Student: The target is a response regulator from Shewanella, possibly just one domain of it: MSKKILRIIIADKKHENRLCIEKQLNSLGYFRIITTASFAEASRLAQVENFQVGLVIIEESLIHTEHFNQLRTQSATPNILVYRTQMFTTWDQTLIGLPDIEALRTVMSNF

The starting nanobody, numbered sequentially along its chain, is: QVQLQESGGGLVQAGGSLRLSCAASGSISSIKYMGWYRQAPGKEREFVAGINNVGRTAYADSVKGRFTISRDNDTVYLQMNSLKPEDTAVYYCAAAKIFILYTEFFFDYWGQGTQVTVSS

All structures and binding effects here are a model's computed estimates, not measurements.

What does I98Y/F106K/D108S do to the binder?

Tutor: It is predicted to be deleterious. In the starting CDR3, I98 and F106 share the target's F68, F106 also rests against its I63 and V82, and D108 forms a salt bridge with its R72. The variant has no reliable placement, but putting charge on a greasy patch and removing an ion pair are both plausible costs.

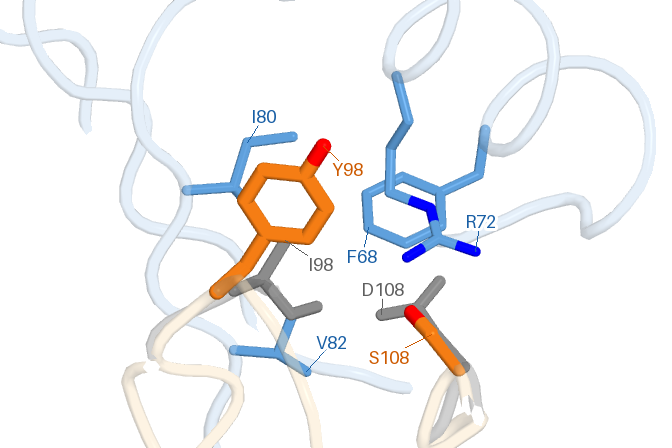
I98Y and D108S overlaid on the earlier pose near target F68, R72, I80 and V82, with old side chains gray, new ones orange and target residues blue. In every panel, a dashed line is a polar contact in that particular model; the text counts only contacts that most of the models share.

Student: What about R56G/F99I/Y102N?

Tutor: Predicted binding is reduced, and the pose is uncertain. In CDR3, F99 lies against the target's L81, V107 and N110, and Y102 against its L95 and I96, while CDR2's R56 only grazes the surface. Losing two aromatic rings may matter, but the effects cannot be separated.

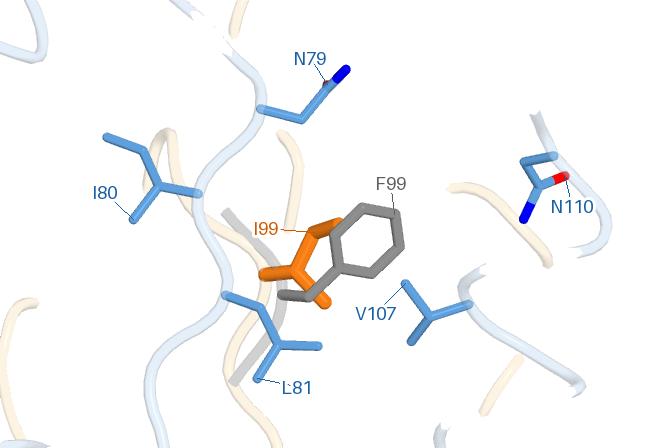
F99I beside target N79, I80, L81, V107 and N110.

Student: And T57A/F105R?

Tutor: A predicted gain, so this becomes the working design. CDR3's F105 lay against the target's E60 and F88. Arginine gives up the F88 contact but forms a salt bridge with E60, which probably suits an acidic neighbor better. Binder L101 also picks up target Y83. Position 57 in CDR2 has no lasting contact either way.

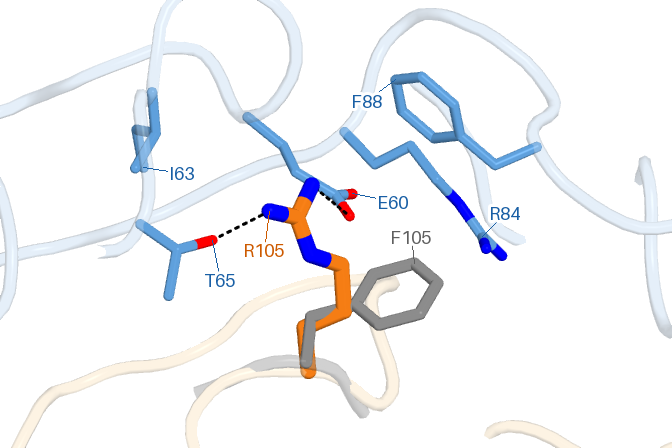
F105R among target E60, I63, T65, R84 and F88.

Student: How does N52T/I100L fare?

Tutor: It is predicted to be beneficial, and both edits are kept. In CDR2, T52 reaches the target's helical T106, where asparagine had no stable contact. In CDR3, leucine settles against target V82, which isoleucine only brushed, and binder I98 gains target R72. Either change in shape could improve the fit.

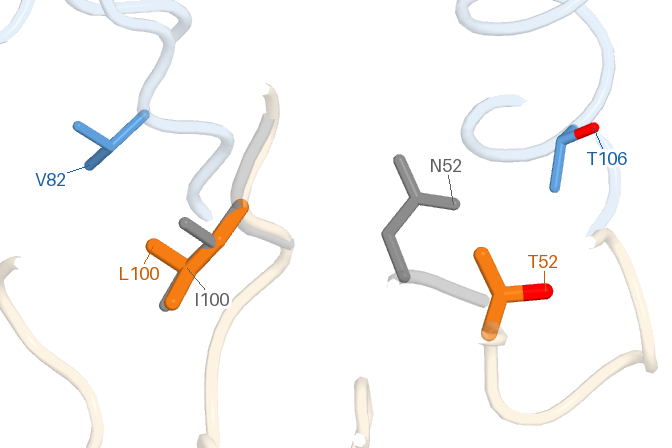
I100L and N52T with target V82 and T106.

Student: What happens with K97G/F99L/L100T?

Tutor: Predicted binding drops. Binder L99 keeps the backbone hydrogen bonds to the target's strand at I80 and V82, but loses the ring's contact with target N110. T100 hardly reaches target V82, and G97 loses a marginal touch on target R72. CDR2 also loses contacts with target T106 and N110. Backbone pairing seems to need well-fitting side chains around it.

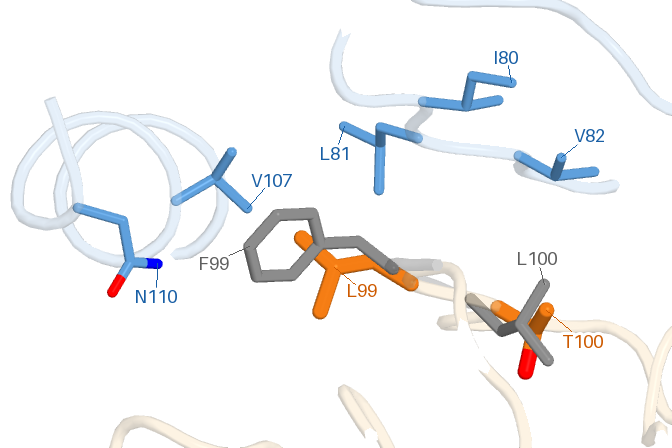
F99L and L100T near target I80, L81, V82, V107 and N110.

Student: What does R56G/T103A/F106E do?

Tutor: A large predicted loss, with no dependable pose. Glycine removes R56's links to the target's E102 and T106, which are present in the working design, and alanine removes T103's hydrogen bond to its E60. Glutamate puts a charge where F106 met the target's nonpolar I63, F68 and V82. That looks costly, though any of the edits could contribute.

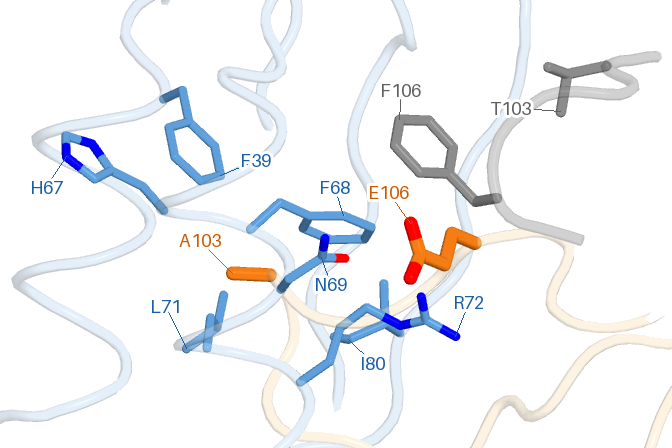
F106E and T103A overlaid on the earlier pose, with target residues including F68, L71, R72 and I80.

Student: And F99V/L101V/F106V?

Tutor: It is predicted to be strongly harmful, and the model cannot settle on a complex. These CDR3 residues cover nonpolar surface on the target: F99 at L81 and V107, L101 at Y83 and P99, and F106 around F68. Valine is hydrophobic too, but probably too short to fill the same spaces.

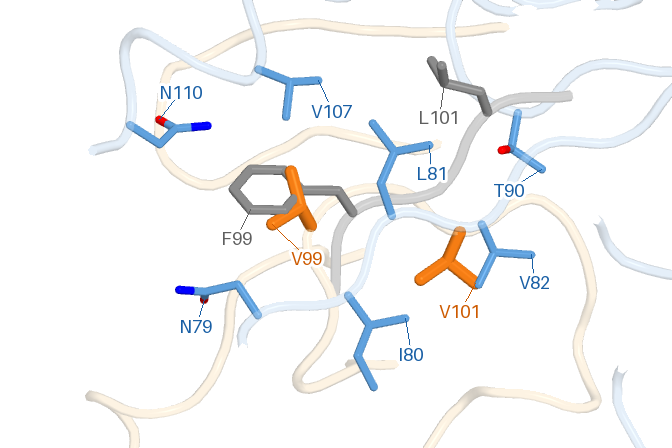
F99V and L101V near target I80, L81, V82 and V107.

Student: What about F99N/L101S/T103E?

Tutor: Predicted binding falls sharply, with no trustworthy placement. Binder F99 and L101 pair through their backbones with the target's I80, V82 and R84, like an added strand. Small polar side chains would cover the adjoining nonpolar surface poorly. Glutamate at 103 might also repel target E60, to which threonine hydrogen bonds.

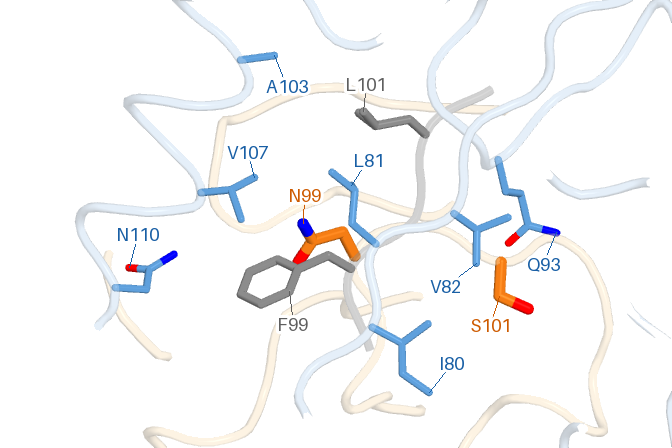
F99N and L101S near target L81, V82, A103 and V107.

Student: How does K97L/F106P do?

Tutor: It is predicted to be very deleterious, and its position on the target is unresolved. K97 only skims the target's R72, so I suspect the other edit more. Proline removes the ring that covers target I63, F68 and V82, and it restricts the CDR3 backbone.

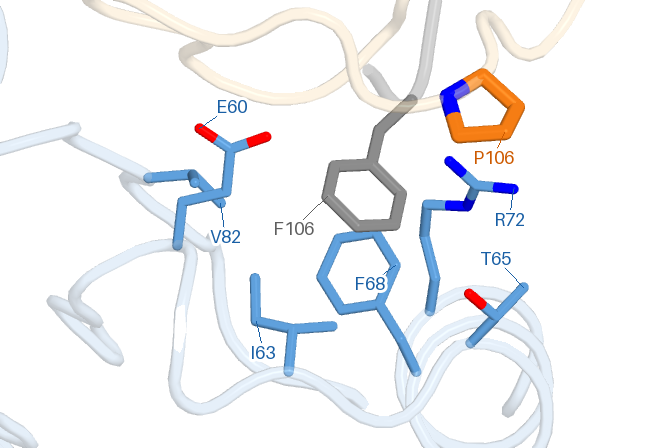
F106P among target E60, I63, T65, F68, R72 and V82.

Student: What comes of K32Y/L101F?

Tutor: A large predicted loss, without a convincing pose. CDR1's K32 has little contact beyond a brush with the target's N79. L101 sits against its Y83 and P99 while pairing with its strand, and a rigid ring may crowd that space. Tyrosine at 32 could also be responsible.

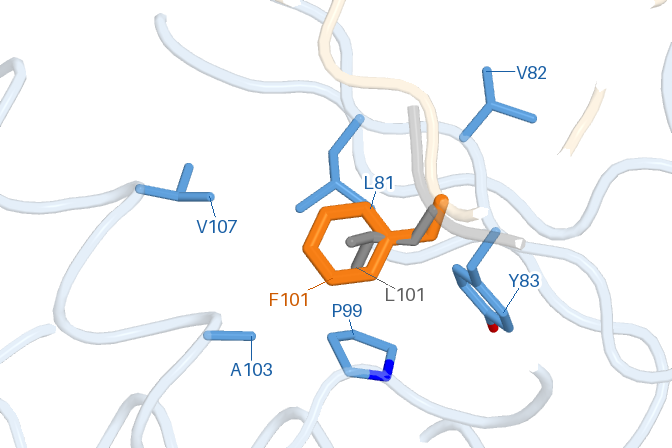
L101F near target L81, V82, Y83, P99, A103 and V107.

Student: And T52D/R105L?

Tutor: Predicted binding is reduced. Leucine at 105 still touches the target's E60, but loses arginine's salt bridge to it and a hydrogen bond to target T65. D52 largely lets go of target T106, and binder I98 loses target R72. This is consistent with E60 preferring a charged partner, though both sites change together.

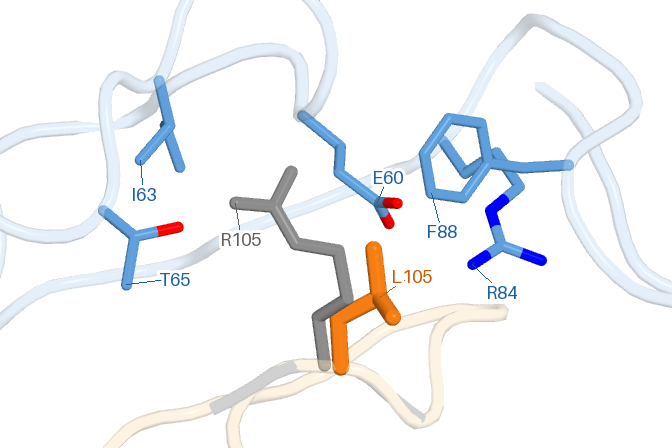
R105L among target E60, I63, T65, R84 and F88.

Student: What does I98V/Y102V/T103R do?

Tutor: It is predicted to be very harmful. V98 keeps the target's F68 and I80 but loses its R72. V102 rests on target R84 without the earlier backbone hydrogen bond. R103 gives up threonine's bond to target E60 and only grazes target T94 and L95, so a nearby positive charge does not guarantee a salt bridge. Binder F99 and F106 gain contacts, while T52, L100 and R105 lose some.

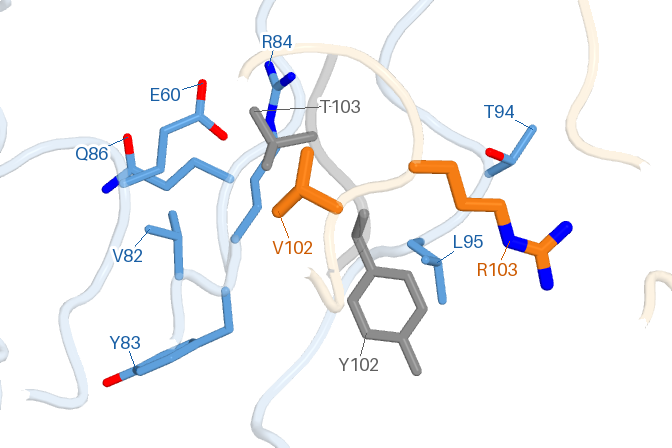
Y102V and T103R near target E60, R84, T94 and L95.

Student: What about V54R/R56G/A58I?

Tutor: Predicted binding is improved, and this is the new working design. CDR2 rearranges its hold on the target's helix. R54 hydrogen bonds to the backbone of target S109 and lies against N110, where valine was marginal. I58 covers target T106, which alanine did not reach, and binder F99 gains target F111. These gains apparently outweigh losing R56's salt bridge to target E102 and the contacts of binder T52 and N53. R56G appeared in earlier predicted losses, but is tolerated in this company.

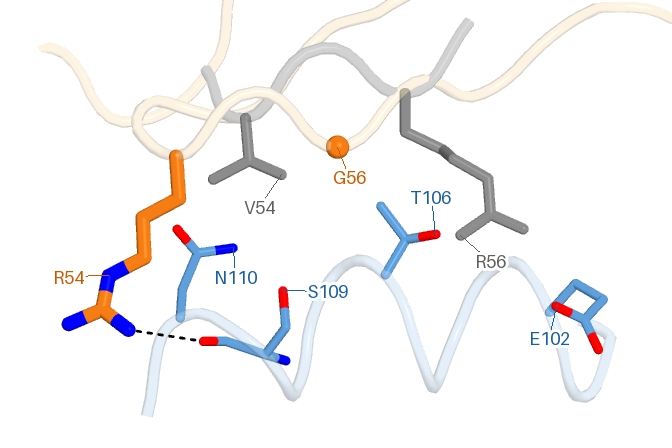
R56G and V54R with target E102, T106, S109 and N110.

Student: How does I28L/K97S/E104D fare?

Tutor: It is predicted to be helpful, and all three edits carry forward. In CDR3, D104 forms a salt bridge with the target's R84, where the longer glutamate had no persistent contact. The shorter side chain may position its charge better. That is the likeliest explanation, since S97 only brushes target R72 and CDR1's position 28 stays off the interface.

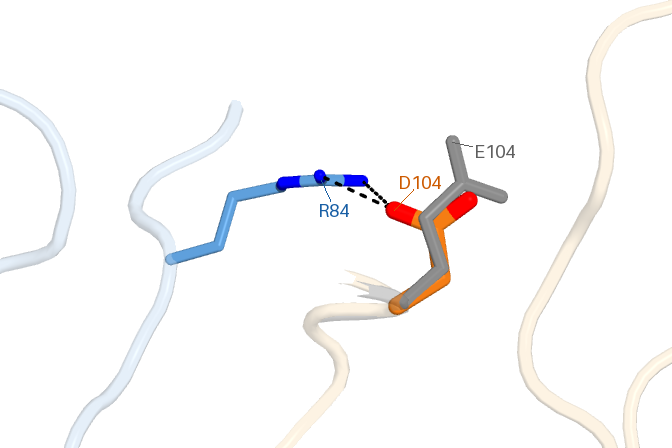
E104D with target R84.

Student: And G56S/I58T/R105K?

Tutor: A large predicted loss. S56 gains contact with the target's T106 and a hydrogen bond to its S109, but T58 mostly loses isoleucine's hold on T106. K105 no longer makes the salt bridge to target E60. A new hydrogen bond evidently need not make up for losses elsewhere.

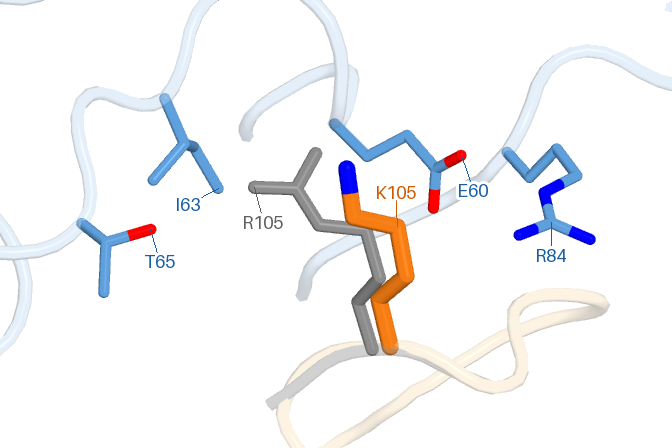
R105K near target E60, I63, T65 and R84.

Student: What does S97F/R105K do?

Tutor: Predicted binding is essentially unchanged, so the working design stays. F97 skims the target's R72, as serine did. K105 loses the bridge to target E60 and sits near the like-charged target R84, and the contacts do not explain why this costs so little. Unless F97 compensates, the previous variant's loss probably owes more to its CDR2 edits.

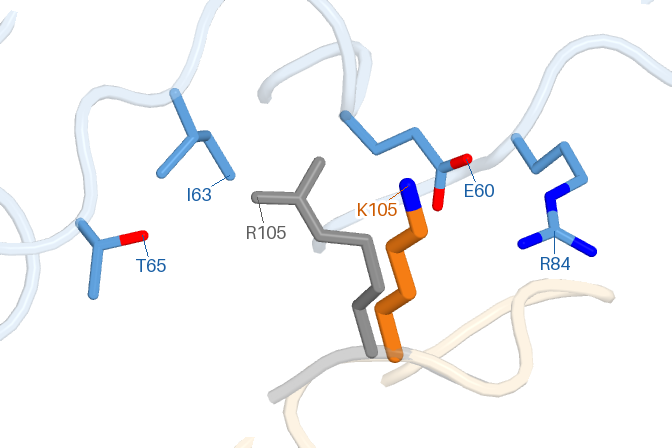
R105K beside target E60, I63, T65 and R84.

Student: Which design is best overall?

Tutor: The one carrying I28L/N52T/V54R/R56G/T57A/A58I/K97S/I100L/E104D/F105R. Its predicted binding is far better than the start's, and its modelled interface is confident.

Its sequence is: QVQLQESGGGLVQAGGSLRLSCAASGSLSSIKYMGWYRQAPGKEREFVAGITNRGGAIYADSVKGRFTISRDNDTVYLQMNSLKPEDTAVYYCAAASIFLLYTDRFFDYWGQGTQVTVSS

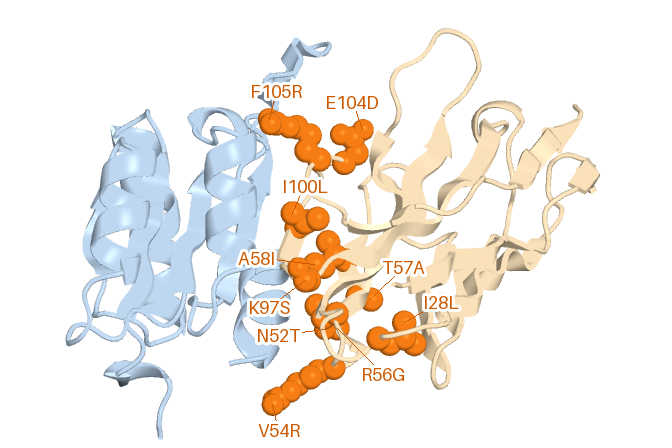
The whole final complex, with the target pale blue, the binder pale orange and side chains that differ from the start as orange spheres.

Student: What does this target want from a binder?

Tutor: The predictions favor a CDR3 that pairs with the target's strand at I80, V82 and R84 and covers the nonpolar surface beside it. On the binder, that means aromatic F99 and F106, with aliphatic I98, L100 and L101.

Around this core, they favor a small hydrogen-bonding T103 near target E60, and acidic D104 and D108 facing target R84 and R72. Arginine suits position 105 opposite target E60, though its salt bridge appears dispensable in some settings. In CDR2, they favor hydrophobic I58 on target T106, with T52 and the long R54 at target N110.

They disfavor shrinking the hydrophobic core or putting polar groups, charge or proline in it, and possibly extra bulk at binder positions 101 and 103. Because the edits come in groups, these patterns are firmer than the verdict on any single residue.